Student: The target is an aldehyde dehydrogenase domain-containing protein from Hypocreomycetidae.

Target sequence: MASSSLFAQLTAPNGVTYKQPLGLFINNEFVAAQSGQTIEAINPFDESVIARVHAAGVEDVDIAVQAARDAVEGPWGDVTSTERGRLLSRLADLVEAHAETLATIESWDGGKPFHIALQEDMQEVISVFRYYAGYADKLHGQVIETEKD

Starting minibinder: GKERVFKFSSGTVVKLFESGNRLVIPVFGNEDNPSYAMDIDLEKLSDEELLEPLIALVFVLASMRS

Modelled complex:
């Protein structure tokens, strides 16, 4: 059951009503930021406040990293590399399958035209996840990538 | 774990840190301090359960870029 500060029912400009998560997502749960601070998400067309999103601090990131480290203490990373690749591909597939919904939300909150959000941003997210899915299978070095809008 | 860094032209920085079956995604607006964090256990969530975190991530990224 979600608390009122972690979700809001929003109506997008296309008339669709949906449940918008507003919390941080840590250890597979939406949670409030430790500080309680928020960021206002503003519709740039009319400058109205759409919602307030919980704002992470260093302590929230530390909690997430510690939880992830605890999860790896048993198995070797290599033993699960093929399974991680499949899971990352799954995430790419989800973005691709829901690209129109995600682009609608980005266009609303970010002010970017819908077709740009769909054709550029969503495609770059999909490409990133597919790249890491393949990379996770190969056990290779670091890559720093820069994306442009 | 490993860390990957993506920089958007807006100045927003997204990091991907992998540790076991976990994907940790801290997000930094135009500052060195984080503004959002996500920690996903990709093995334990169904496709339906993963959609909400994805919606949250897109919403946060859009709000930081405006």
């Amino acid at each position: 059951m979600a608390s009122s500060s972690l979700f809001a029912q929003l109506t997008a400009p296309n008339g669709v009503t949906y449940k918008q998560p507003l919390g941080l997502f840590i250890n597979n749960e939406f949670v409030a930021a430790q500080s309680g601070q928020t960021i206002e998400a503003i519709n740039p067309f009319d400058e109205s406040v759409i919602a307030r999103v919980h704002a992470a601090g260093v302590e929230d990131v530390d909690i997430a990293v510690q939880a992830a480290r605890d999860a790896v203490e048993g198995p070797w990373g290599d033993v699960t590399s093929t399974e991680r690749g499949r899971l990352l591909s799954r995430l790419a597939d989800l973005v691709e399958a829901h690209a129109e919904t995600l682009a609608t939300i980005e266009s609303w909150d970010g002010g970017k035209p819908f077709h740009i959000a769909l054709q550029e941003d969503m495609q770059e997210v999909i490409s990133v996840f597919r790249y890491y899915a393949g990379y996770a299978d190969k056990l290779h070095g670091q890559v720093i990538e820069t994306e442009k809008d | 774990g490993k860390e990957r860094v993506f920089k958007f032209s807006s100045g927003t920085v997204v990091k991907l840190f992998e540790s076991g079956n976990r994907l940790v995604i801290p997000v930094f607006g135009n500052e060195d301090n984080p503004s959002y964090a996500m920690d996903i256990d990709l093995e334990k969530l169904s496709d339906e359960e993963l959609l909400e975190p994805l919606i949250a991530l897109v919403f946060v990224l859009a709000s930081m870029r405006s």

Tutor: Every structure and binding effect we discuss is computed, not measured.

Student: What's the likely effect of changing the binder's S to H at position 66?

Tutor: Likely no real change in binding. In the terminal loop, S66 rests against target G110. Histidine instead hydrogen-bonds to the backbone of target I42 and D109 and touches P44, but brings no predicted benefit, so the starting sequence remains the working design.

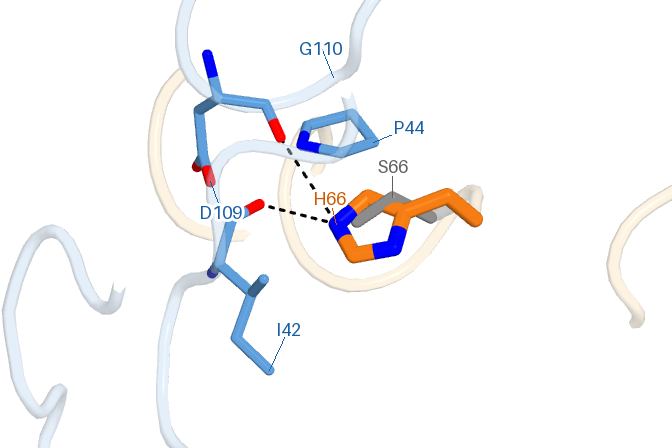
S to H at position 66 near target I42, P44, D109 and G110, with the old side chain gray, the new one orange and target residues blue. Only one of the repeated predictions is pictured each time, with dashes for its possible hydrogen bonds; a bond that most other predictions lack is treated as absent in the text.

Student: Would D to N at position 41 help or hurt the interaction with the target?

Tutor: It is predicted to help, and this mutant becomes the working design. On the binder's fourth strand, D41 makes a backbone hydrogen bond to target N28. Asparagine keeps it and adds hydrogen bonds to N27 and N28, while binder F8 gains contact with target E124 and V125. A neutral side chain may suit this uncharged, polar spot better than an acid.

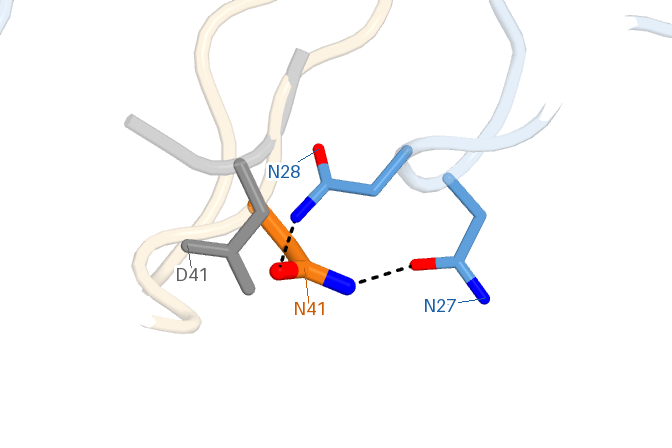
D to N at position 41, with target N27 and N28.

Student: Should I prioritize S to N at position 63 when choosing which binders to make?

Tutor: No particular reason; predicted binding is unchanged. At this position in the binder's helix, both residues touch target A41 and hydrogen-bond to D109, so either small polar side chain seems to serve. S63 stays.

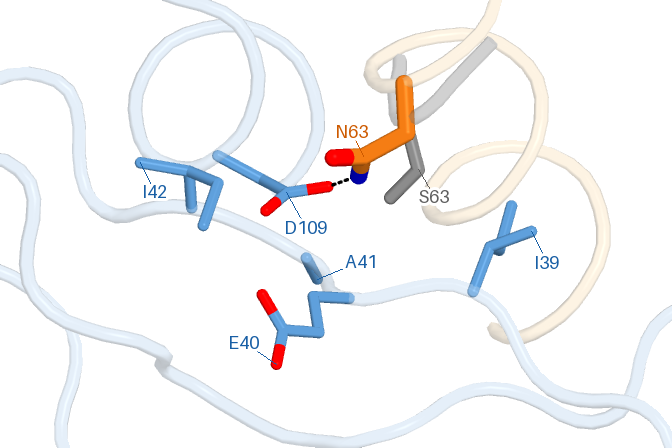
S to N at position 63, with target A41 and D109.

Student: Does combining E to M at position 18, P to K at 26, M to Q at 38 and A to G at 62 weaken or strengthen the association?

Tutor: It strengthens the predicted association, and all four changes enter the working design. On the second strand, E18 forms a salt bridge with target R84. Methionine gives that up but lies against R84, L88 and Y132, with a backbone hydrogen bond to Y132. A flexible, nonpolar chain plausibly suits that largely hydrophobic patch.

Binder K26 touches target V61 as proline did, position 38 moves from target F129 to F25, and G62 largely loses alanine's contact with E106 and D109. No single change can be given the credit.

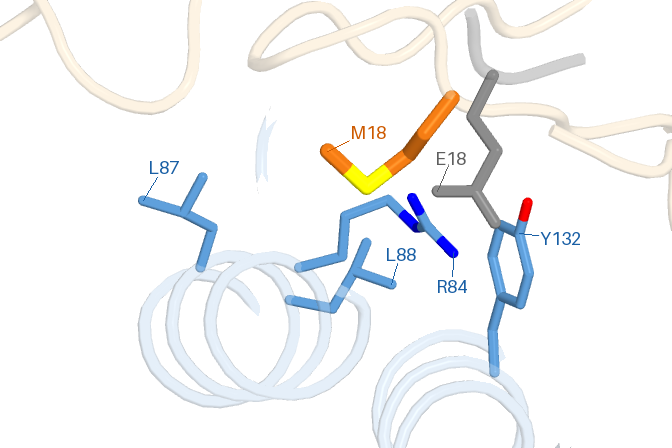
E to M at position 18, with target R84, L87, L88 and Y132.

Student: What's the likely effect of R to Q at position 4?

Tutor: Likely little difference, so R4 stays. On the first strand, arginine and glutamine both lie against target Y132 and Y135, suggesting that this contact doesn't need a positive charge.

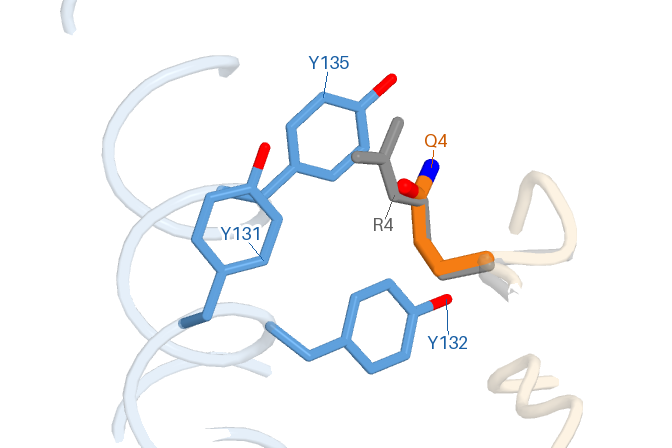
R to Q at position 4, with target Y131, Y132 and Y135.

Student: Would R to W at position 4 help or hurt?

Tutor: Neither, really, in the prediction. Tryptophan leaves target Y132 and Y135 for V128 and Y131, while binder F6 loses Y131 and F8 loses E124 and V125. The large ring seems to redistribute contact, and we keep arginine.

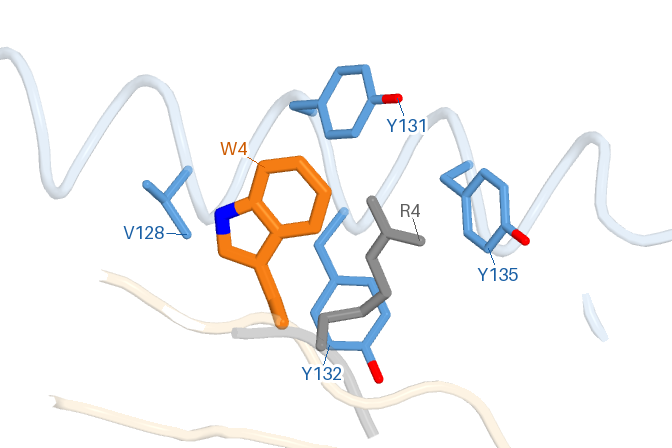
R to W at position 4, with target V128, Y131, Y132 and Y135.

Student: Should I prioritize N to Q at position 21, P to I at 34, N to S at 41 and V to I at 58 together?

Tutor: There's no particular reason to; expected binding holds level, and the working design stands. In the binder's loops, Q21 settles against target L87, and I34 adds A56 and G57 to proline's contact with V61. S41 only grazes target N28, as N41 does by now, so asparagine's extra hydrogen bonds may be dispensable. In the helix, I58 trades target I105 for V125, one hydrophobic partner for another.

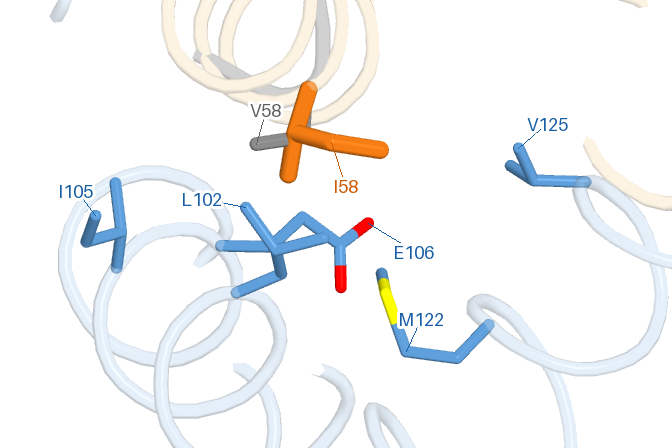
V to I at position 58, with target L102, I105, E106, M122 and V125.

Student: Does the mutant with N to G at position 41, E to S at 43, L to F at 45 and I to V at 55 weaken or strengthen the association?

Tutor: It is predicted to do neither, and none is kept. G41 hydrogen-bonds to target N28 through its backbone, which needs no side chain. S43 removes a negative charge near target E83, without evident reward in this combination. F45 preserves leucine's contacts with target F25, N28 and R90, and V55 still meets P21 and I105.

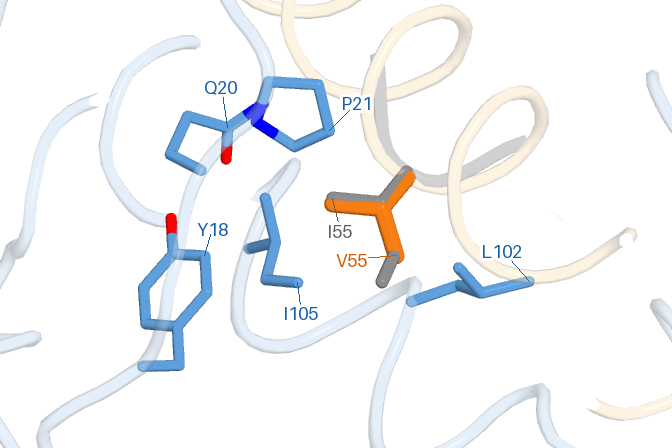
I to V at position 55, with target P21, L102 and I105.

Student: What's the likely effect of F to G at position 6, D to F at 39 and R to V at 65?

Tutor: Likely a loss in binding, so we drop them. F6 covers target V128 and Y131, which glycine cannot do, and nearby binder F8 and S9 lose contacts with V128 and E124. F39 keeps the strand's backbone pairing and meets target I26, V61, A64 and V65, though it leaves A68. V65 in the binder removes a positive charge near target K112. Losing the ring at position 6 is a plausible cause, but it isn't isolated.

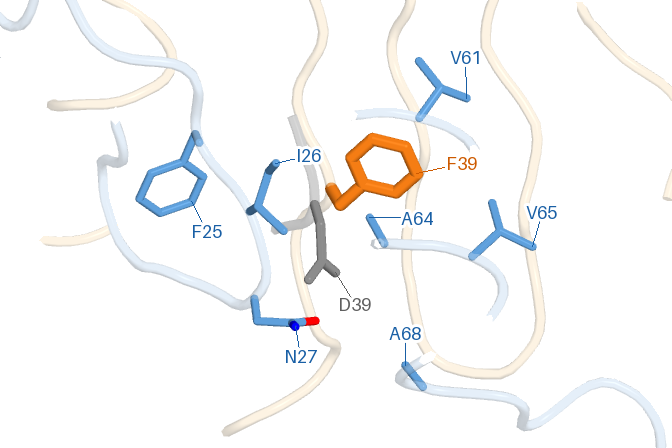
D to F at position 39, with target F25, I26, N27, V61, A64 and V65.

Student: Would F to W at position 8, D to F at 47, L to I at 51 and A to H at 56 help or hurt?

Tutor: They are predicted to hurt badly, and are discarded. W8 keeps phenylalanine's partners, but along the helix F47 forfeits the salt bridge to target R90, and I51 loses leucine's hold on L94 and H98. A56 sits against target P21 and F30. Histidine there adds hydrogen bonds to the backbone of P21 and G23, while binder Y36 loses its own to G23. Crowding may contribute, as may the lost helix contacts.

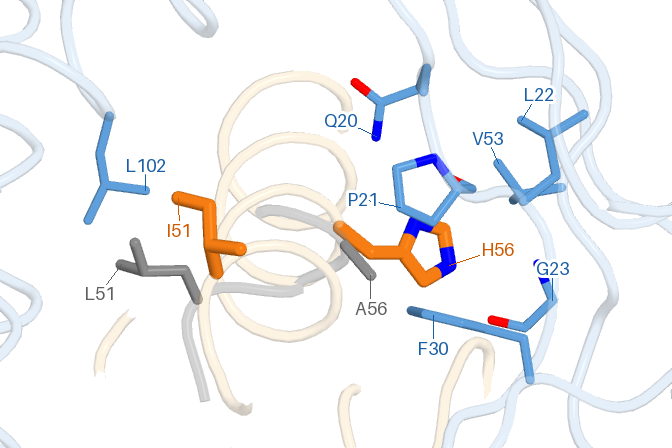
A to H at position 56 and L to I at 51, with target P21, L22, G23, F30 and L102.

Student: Should I prioritize F to D at position 17, A to V at 37 and D to E at 39?

Tutor: Yes; predicted binding rises, and this is the new working design. On the fourth strand, V37 exchanges alanine's contact with target V61 for L24, A56 and A64. E39 retains the backbone pairing with target F25 and extends its reach to I26 and A67. Slightly larger side chains may fill the space between the target's strand and helix better. D17 gives up phenylalanine's contact with target V65 and only brushes Y132. The gain belongs to the set.

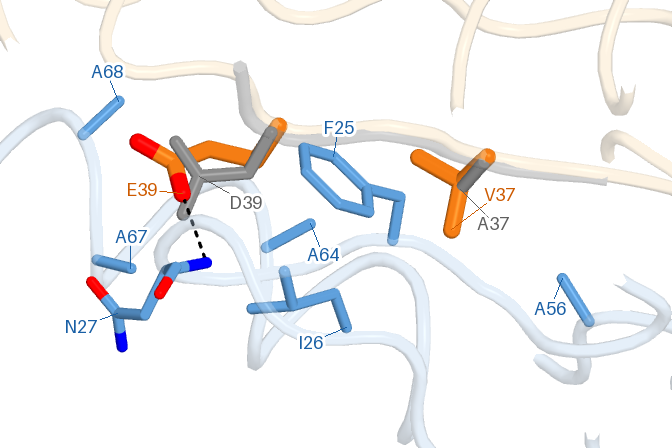
D to E at position 39 and A to V at 37, with target F25, I26, A56, A64 and A67.

Student: Does combining S to I at position 19, S to A at 35 and I to K at 55 weaken or strengthen the association?

Tutor: Neither, by the prediction, so the working design stays. I19 adds target R69 to serine's contact with A68. Position 35 pairs with target A56 through the backbone, which alanine does equally well. K55 still touches target P21 and I105, presumably through its hydrocarbon stem, and adds a backbone hydrogen bond to Q20.

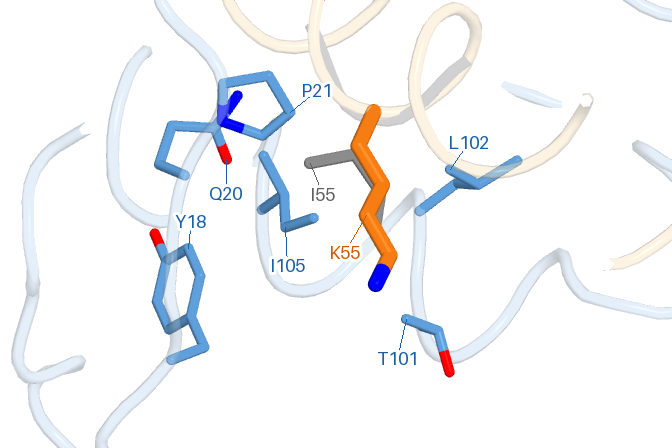
I to K at position 55, with target Q20, P21 and I105.

Student: What's the likely effect of L to F at position 51?

Tutor: Likely no real change. Leucine in the helix touches target H98, and phenylalanine also reaches T101 and L102. There seems to be room for a ring but no advantage to it, so L51 remains.

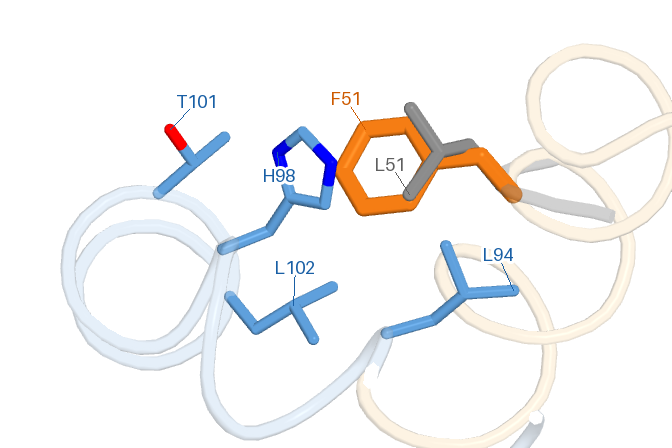
L to F at position 51, with target H98, T101 and L102.

Student: Would R to Q at position 4, S to K at 9 and L to I at 50 help or hurt?

Tutor: Neither is expected, and we keep none. Q4 holds on to target Y132 and Y135, adding a hydrogen bond to Y135. In the loop, K9 keeps the backbone hydrogen bond to target E124 but replaces serine's side-chain bond with simple contact. I50, hydrophobic like leucine, still meets target L91 and L94.

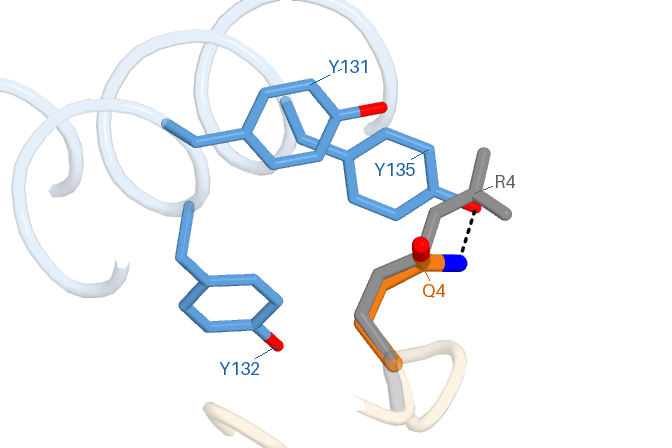
R to Q at position 4, with target Y131, Y132 and Y135.

Student: Should I prioritize I to M at position 55?

Tutor: No particular reason; computed binding is about the same, so I55 stays. Methionine keeps target P21 and I105 and gains a backbone hydrogen bond to Q20. As with valine and lysine, some aliphatic surface appears to be enough here.

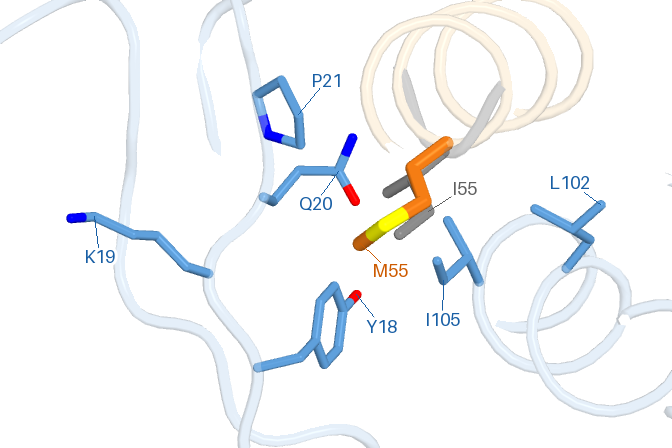
I to M at position 55, with target Q20, P21 and I105.

Student: Does S to I at position 19 alone weaken or strengthen the association?

Tutor: It does neither in the model, and S19 remains. Isoleucine on the second strand again touches target R69 as well as A68. Elsewhere, binder L54 gains target L91 while binder E39 loses A67, among other shifts that may cancel out.

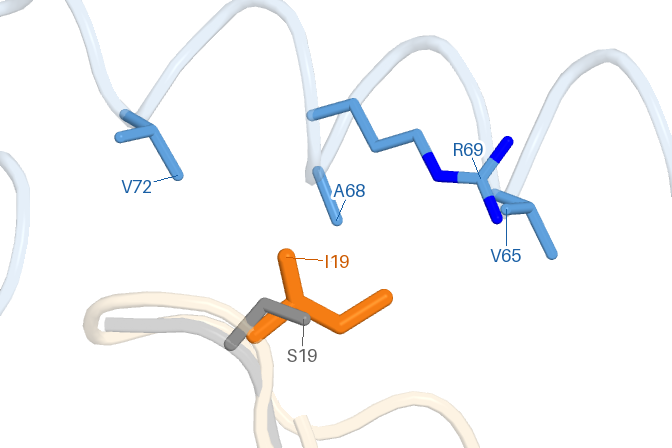
S to I at position 19, with target A68 and R69.

Student: What's the likely effect of L to Y at position 23, L to E at 50 and A to I at 56?

Tutor: Likely a large loss in binding, so they are rejected. The complex is too uncertain for the new contacts to be read. In the working design, L23 touches target L88, L50 meets L91 and L94, and A56 fits against P21 and F30. A charge against those leucines, or extra bulk at 23 or 56, could be responsible.

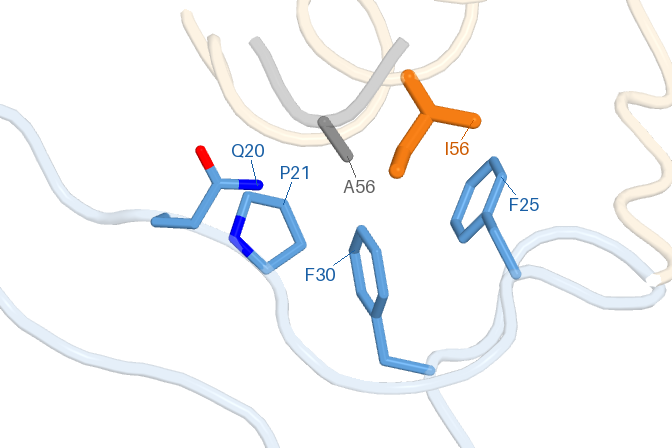
A to I at position 56, with target Q20, P21, F25 and F30.

Student: Which design comes out best overall?

Tutor: The working design, with a confidently modelled interface and far better predicted binding than the start. It carries D17, M18, K26, V37, Q38, E39, N41 and G62.

Its sequence: GKERVFKFSSGTVVKLDMSGNRLVIKVFGNEDNPSYVQEINLEKLSDEELLEPLIALVFVLGSMRS

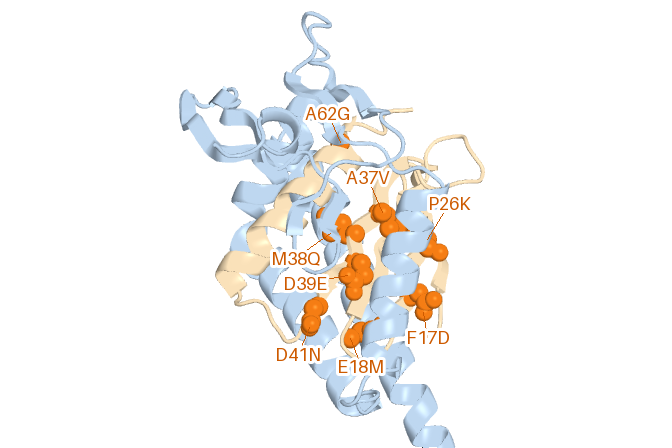
The final complex, target pale blue and binder pale orange, with side chains that differ from the start as orange spheres.

Student: What does this target want from a binder?

Tutor: The predictions favor a strand that pairs with the target's backbone, through binder S35 to A56 and E39 to F25. Valine at 37 and glutamate at 39 improve the design as part of a set, and an uncharged residue at 41 is preferred to aspartate.

They also favor nonpolar cover on the target's helices: aromatic rings at binder positions 6 and 8 around V128, methionine at 18 by L88 and Y132, and leucine-like residues at 23 and 50. On the binder's helix, keep D47 paired with target R90, a small residue at 56, and F59, never varied here, in its broad contact around target I50, V53 and I105.

Positions 4, 19, 55, 63 and 66 tolerate the changes tried, without predicted gain. Avoid stripping the ring from 6, removing the acid at 47 or putting a charge at 50, though each appears only in combination. Be especially wary of enlarging 56, since both mutants that do so show large predicted losses.